Designing a minibinder against a cyanobacterial helix-turn-helix domain protein

How does a small protein hold a surface that is oily in some places and charged in others? That is the problem posed by this helix-turn-helix domain protein from Cyanobacteriota, where hydrophobic side chains on helices lie near loops offering charges and backbone groups.

Here is the target: MSKTFGKRIREARQYKGFSQRDLAALVKVDYTYLSKLENDRAEYPPKEEIIQSLAHHLDLDAYELRDLAGRIAPEDAKVVQELVKTYPKQMPVLFRQMRDNPELAQKFIREATQAESEEE

And here is our starting binder, with 93 residues and four helices: QNAFEKFLMAGVESMSRRNLRKFAKALLSLLKFVAKSEEEEVDEEEEKELIEIIKELLKDLLEEAQEQGDPELKFFAKVFGGMMINVVRRKRQ

Modelled complex:
Amino acid sequence: MSKTFGKRIREARQYKGFSQRDLAALVKVDYTYLSKLENDRAEYPPKEEIIQSLAHHLDLDAYELRDLAGRIAPEDAKVVQELVKTYPKQMPVLFRQMRDNPELAQKFIREATQAESEEE
Amino acid sequence: QNAFEKFLMAGVESMSRRNLRKFAKALLSLLKFVAKSEEEEVDEEEEKELIEIIKELLKDLLEEAQEQGDPELKFFAKVFGGMMINVVRRKRQ
């Protein structure tokens, strides 16, 4: 009985007779990503769509896979919903920045993903 | 019906639990910054610290999107991260 997400999907894949390439194609993921998942080397859980697709093609319980992978639960998303509710006057400020200044946002994102400026 | 709220929640649902926690903290810090800046001038150090928090969050979200091959999370990180930074910079004026 598998105790990790990776071991669970590997065992189910092998039972079904799928190669890793077969399963990657069925789930529509890169072969190397599936290998990372099966070997418990992924830093982050797979997307919900991938979990549901794995559960479907491997005849596994999606709730069990979600729990093993460490996906967020619905209550985790409520934290953000509560922030929106708590700051009703401030949230529109964020929305207006997207609407009003898309070019500046893109410029700053580029700088934020690069090395820090040497002048600091 | 708010398209902005749908965009926000779609991004949240794409995140790992760890990055969602970081995102919620960054968003809370930003909302408090905006509220404070309406009452008094915010100093340069507070602005700089918040921008660094947002930059680190953006880096982490992009790493997740890269590992997952998730273009929707990548788009969210770039757009929402940029909005957050824009808000900080504009509140100085």

Every structure and every effect on binding here comes from a computer prediction, not a measurement. Each round makes replacements in the binder and compares the result with the best design so far, the incumbent.

We begin with L8F, which is predicted to fall far short of the incumbent. In the first helix, L8 rests against the target's V80. With phenylalanine, no reliable complex emerges, so perhaps the ring fits poorly here.

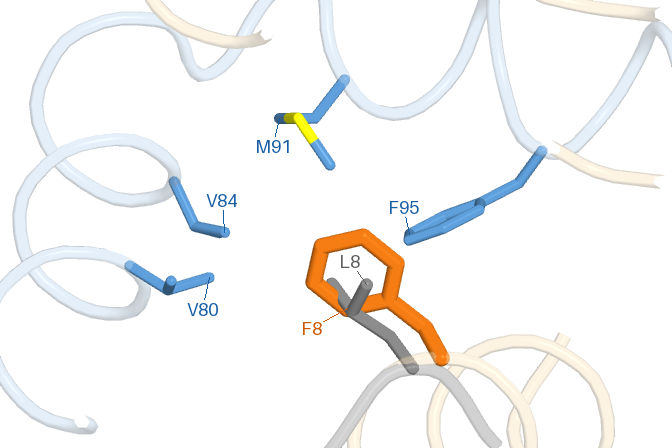
L8F near the target's V80, V84, M91 and F95, with the old side chain gray, the new one orange and target residues blue. Each close-up shows one of several predicted models, with close polar atoms joined by dashes; the description keeps to bonds found in a majority of the models.

Carrying F7V and E64R, the binder is greatly impaired in predicted binding. F7 lay against the target's M98, and E64 against its Y44. The variant cannot be placed with confidence, and either the smaller side chain or the reversed charge could be responsible.

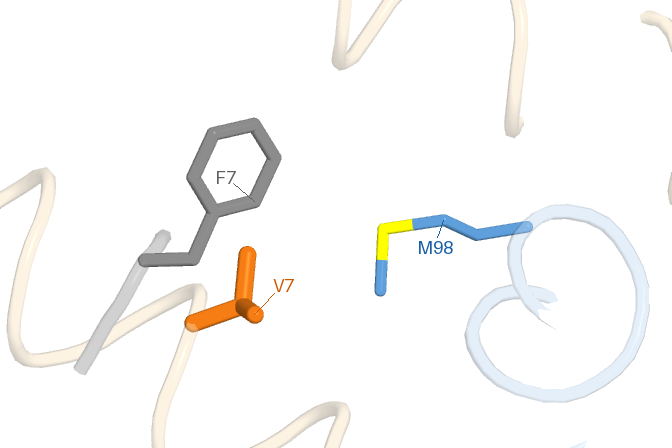
F7V beside the target's M98, with the variant laid onto the earlier pose.

Next, A24G and E67Q make the binder much worse in the model. A24 only grazed the target, but E67 formed a salt bridge with the target's K36 and hydrogen bonds to its E43 and Y44 backbone. Again the placement is uncertain. Glutamine lacks the charge, although glycine may also loosen the second helix.

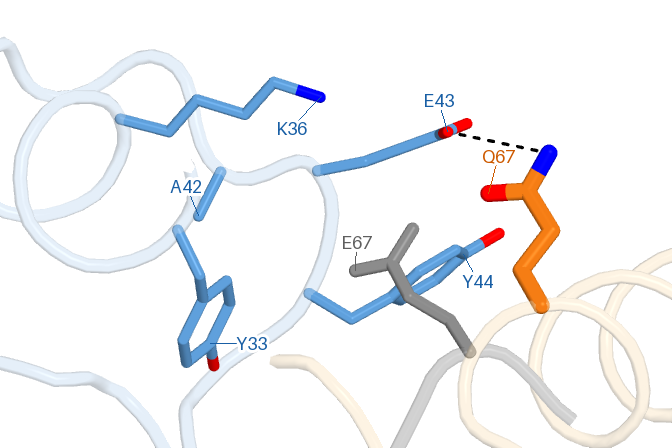
E67Q with the target's K36, A42, E43 and Y44.

The V34L variant performs better than the incumbent in the prediction. Both residues meet the target's Q90 and V93, so the longer leucine presumably fills the same space more fully. We carry it forward.

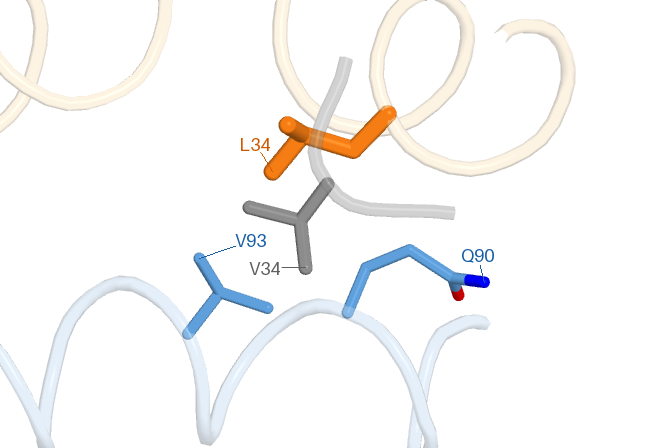
V34L with the target's Q90 and V93.

Incorporating E38Y and Q68L is expected to reduce affinity. E38 hydrogen-bonded to the target's Q90, and Q68 to the backbone of its P45. Both replacements merely brush the target, so the lost bonds may be the cost. The incumbent stays.

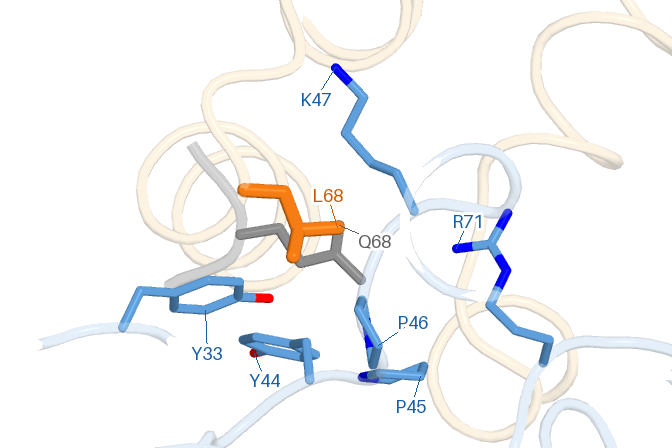
Q68L with the target's Y44, P45 and K47.

The binder with L28H and M83A is predicted to outbind the incumbent. Histidine keeps leucine's contacts with the target's L83 and Y87 and adds a hydrogen bond to that tyrosine. Alanine, in the fourth helix, gives up the target's L94, while the binder's F4 shifts toward the target's M98, R99 and L104. We keep both, unable to divide the credit.

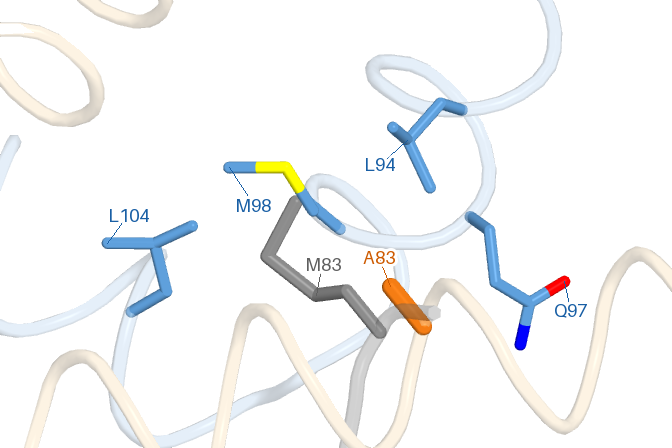
M83A with the target's L94, Q97 and M98.

With F4E and S14A, predicted binding improves. Glutamate still lies along the target's F95, M98 and F108, and now forms a salt bridge with its R99, which suggests a charge suits the edge of this oily patch. Position 14 gains a backbone hydrogen bond to the target's R71 and may contribute too. Both are carried forward.

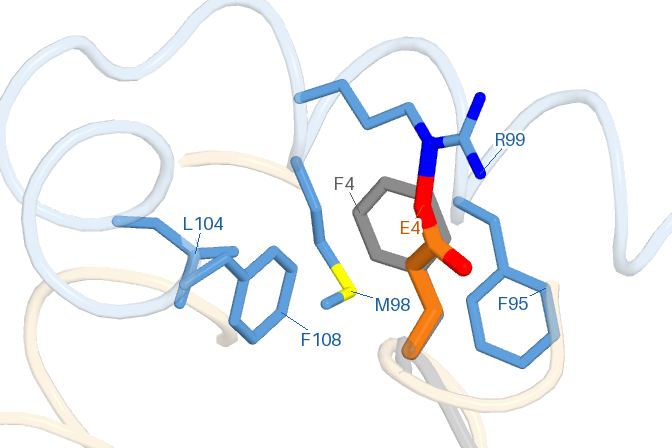
F4E with the target's F95, M98, R99 and F108.

Now L8Y and R17E, which make the modelled binding far worse. Tyrosine gains contacts, including a hydrogen bond to the target's V80 backbone. But R17 had salt bridges to the target's D67 and D76, and glutamate loses them while putting a negative charge near D76. Repulsion is plausible, though a ring at position 8 also fared badly alone.

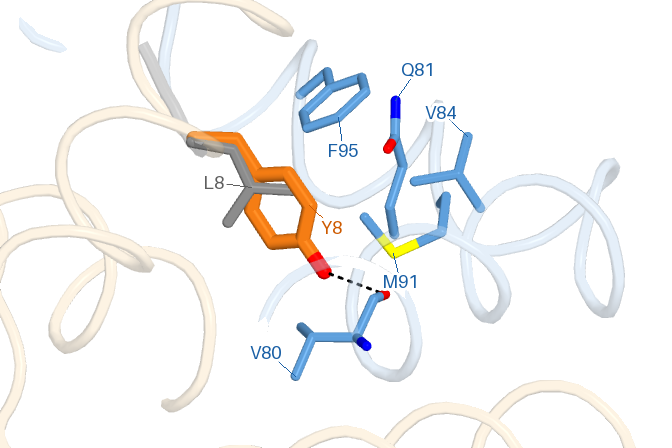
L8Y with the target's V80, V84, M91 and F95.

The E4D and D60P variant performs about on par with the incumbent in the model. Aspartate loses the target's F108 but preserves the bridge to its R99, and proline retains a backbone hydrogen bond to its Y44. Those surviving interactions may explain the tie. Neither replacement is kept.

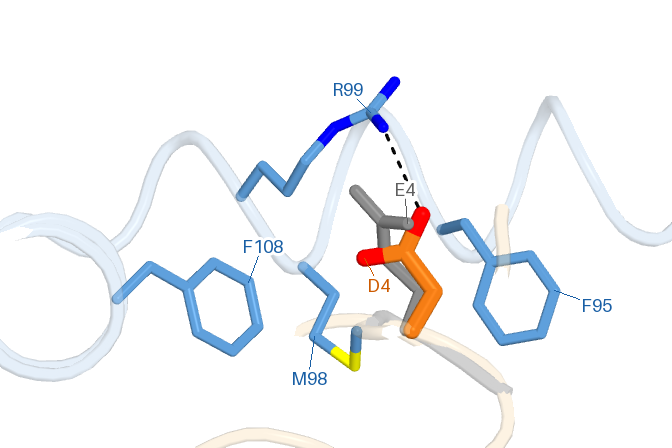
E4D with the target's F95, M98, R99 and F108.

Incorporating R17Y and L34V lowers predicted affinity. Tyrosine touches the target's I72 but loses arginine's salt bridges and its bonds to the target's G70 and R71 backbone. Valine still meets the target's Q90, yet undoes an earlier gain, so both may share the blame.

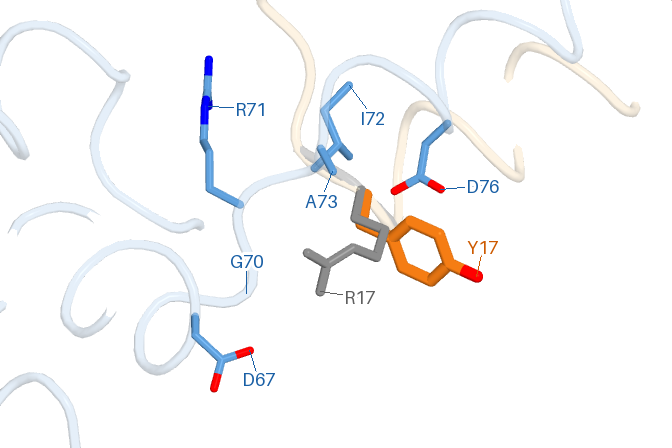
R17Y with the target's D67, G70, R71, I72 and D76.

The binder with A14F and E67K is predicted to underperform the incumbent. Position 14 loses its bond to the target's R71. Lysine forfeits the bridge to the target's K36 and hardly reaches its E43 and Y44. Together with the glutamine result, this suggests that position 67 wants an acid.

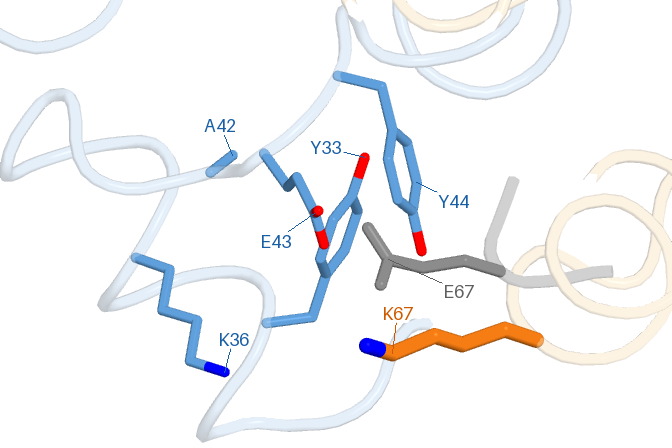
E67K with the target's K36, E43 and Y44.

Carrying R18K, V87S and R90L, the binder improves in computed binding. Lysine keeps the salt bridge and backbone bond to the target's E43 and adds contact with its Y44. Serine largely withdraws from the target's V93, L94 and Q97, and leucine trades a hydrogen bond to Q97 for simple contact. These mixed changes do not clearly explain the gain, but all three stay.

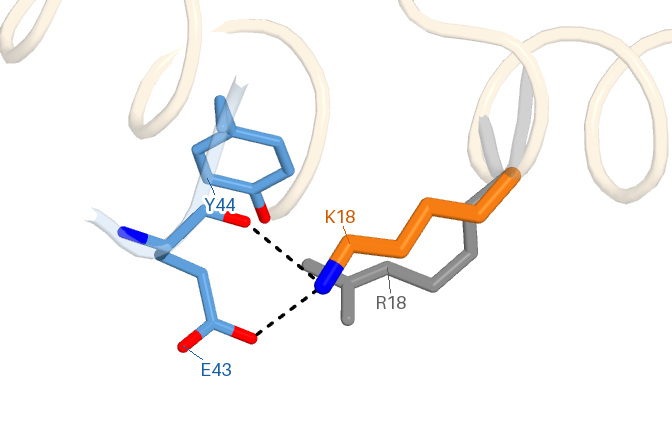
R18K with the target's E43 and Y44.

Q68N and F80M make the binder better in the prediction. Asparagine preserves the hydrogen bond to the target's P45 backbone, and methionine meets its L94 and M98 as phenylalanine did. The binder's G69 gains a backbone bond to the target's K47, perhaps because the shorter amide lets the loop settle closer. This becomes the incumbent.

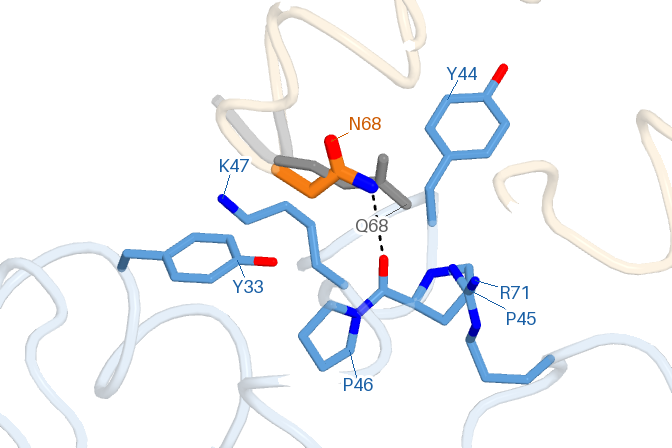
Q68N with the target's Y44, P45 and K47.

The L8N and L31E variant performs far worse than the incumbent in the model. L8 covered the target's V80, and L31 sat among its L83, Y87, Q90 and M91. No dependable arrangement is found, plausibly because polar groups are costly to bury in these largely oily places.

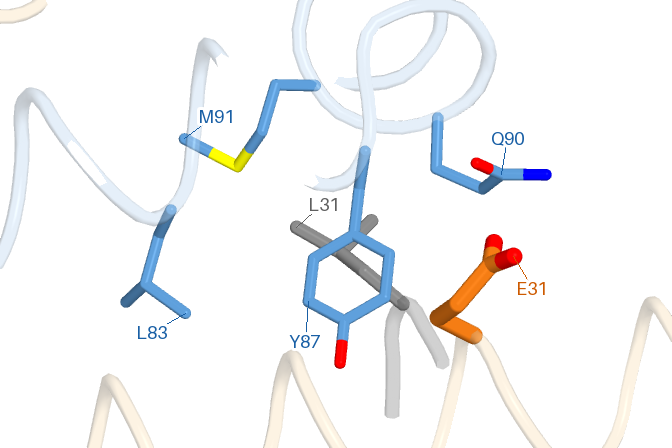
L31E with the target's L83, Y87, Q90 and M91.

Incorporating E4M and E64L is expected to reduce affinity sharply. Methionine covers the hydrophobic patch but cannot form a salt bridge with the target's R99. Leucine still meets the target's Y44, while the binder's K18 loses its hold on the target's E43. Either lost charge pair could matter.

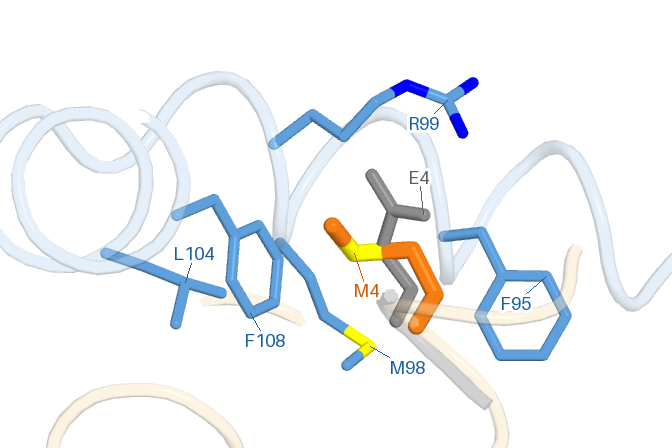
E4M with the target's F95, M98, R99, L104 and F108.

The binder with R17D and N86H is predicted to trail the incumbent badly. Histidine meets the target's Q97 as asparagine did. Aspartate finds new backbone bonds at the target's I72 and A73 but loses the bridge to its D67. Every replacement of R17 so far removes the positive charge, a likely liability beside these acids.

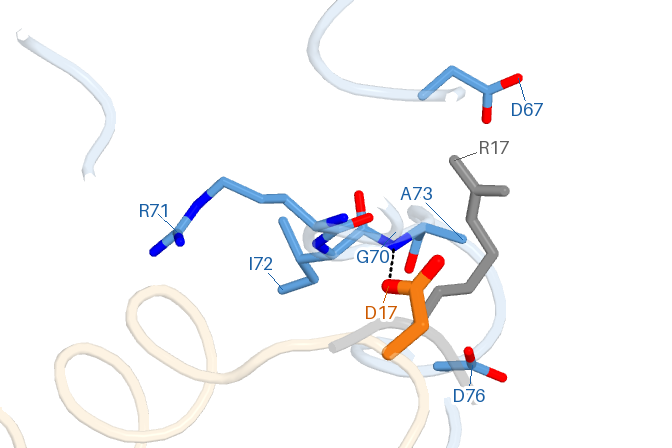
R17D with the target's D67, G70, I72 and A73.

Carrying E4F, H28A and N68Q, the binder is severely impaired in predicted binding. Phenylalanine loses the bridge to the target's R99, and alanine loses its Y87. Glutamine keeps its own contacts, but the bond from the binder's G69 to the target's K47 disappears. Features of several earlier gains vanish together, so we cannot single one out.

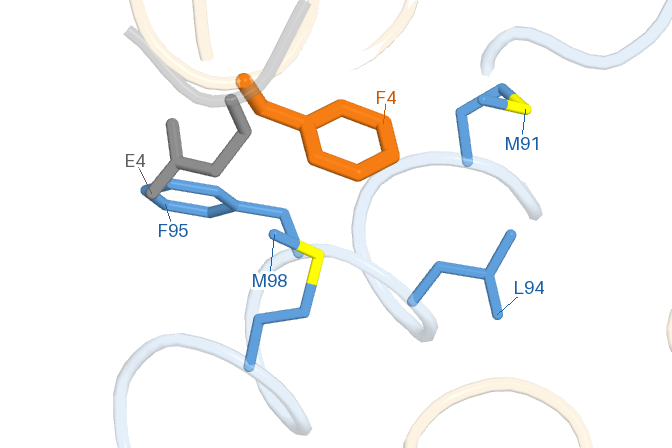
E4F with the target's F95 and M98, with the old binder laid onto the new pose.

E5D and D60T make predicted binding much worse. The shorter aspartate scarcely reaches the target's F95, which E5 lay against, and threonine loses a faint contact with its Y44. The binder's M9 also leaves the target's V80, and K18 loses its bond to the target's E43 backbone. These modest changes do not readily explain so large a drop.

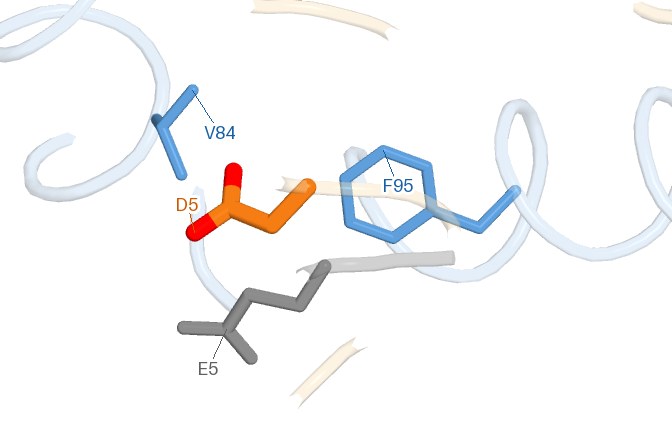
E5D with the target's V84 and F95.

The best design overall is therefore the one that gained Q68N and F80M, also carrying F4E, S14A, R18K, L28H, V34L, M83A, V87S and R90L. Its modelled interface is confident, and it is predicted to bind far better than the start.

Here is its sequence: QNAEEKFLMAGVEAMSRKNLRKFAKALHSLLKFLAKSEEEEVDEEEEKELIEIIKELLKDLLEEAQENGDPELKFFAKVMGGAMINSVRLKRQ

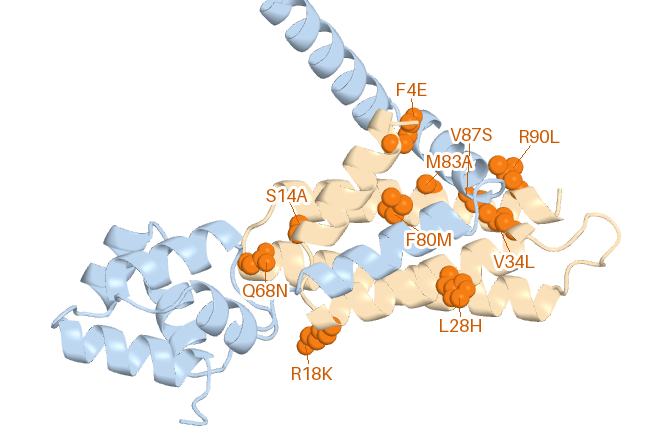
The final complex, with the target pale blue, the binder pale orange and side chains that differ from the start as orange spheres.

So what does this target want? The predictions favor a hydrophobic center, with the binder's F7 on the target's M98, L8 on its V80, L31 between its L83 and M91, and L34 by its Q90 and V93. Only the leucines at 8 and 34 were tested in isolation, so the other preferences are inferences from combined replacements.

Around that center, they favor complementary charges: an acid at binder position 4 for the target's R99, arginine at 17 for its D67 and D76, lysine at 18 for its E43, and glutamate at 67 for its K36. Hydrogen bonding appears useful from histidine at 28 to the target's Y87, and from a short amide at 68 to its P45 backbone. They argue against aromatic rings at 8, polar groups at 8 and 31, and removing or reversing those paired charges, even when the replacement makes new contacts.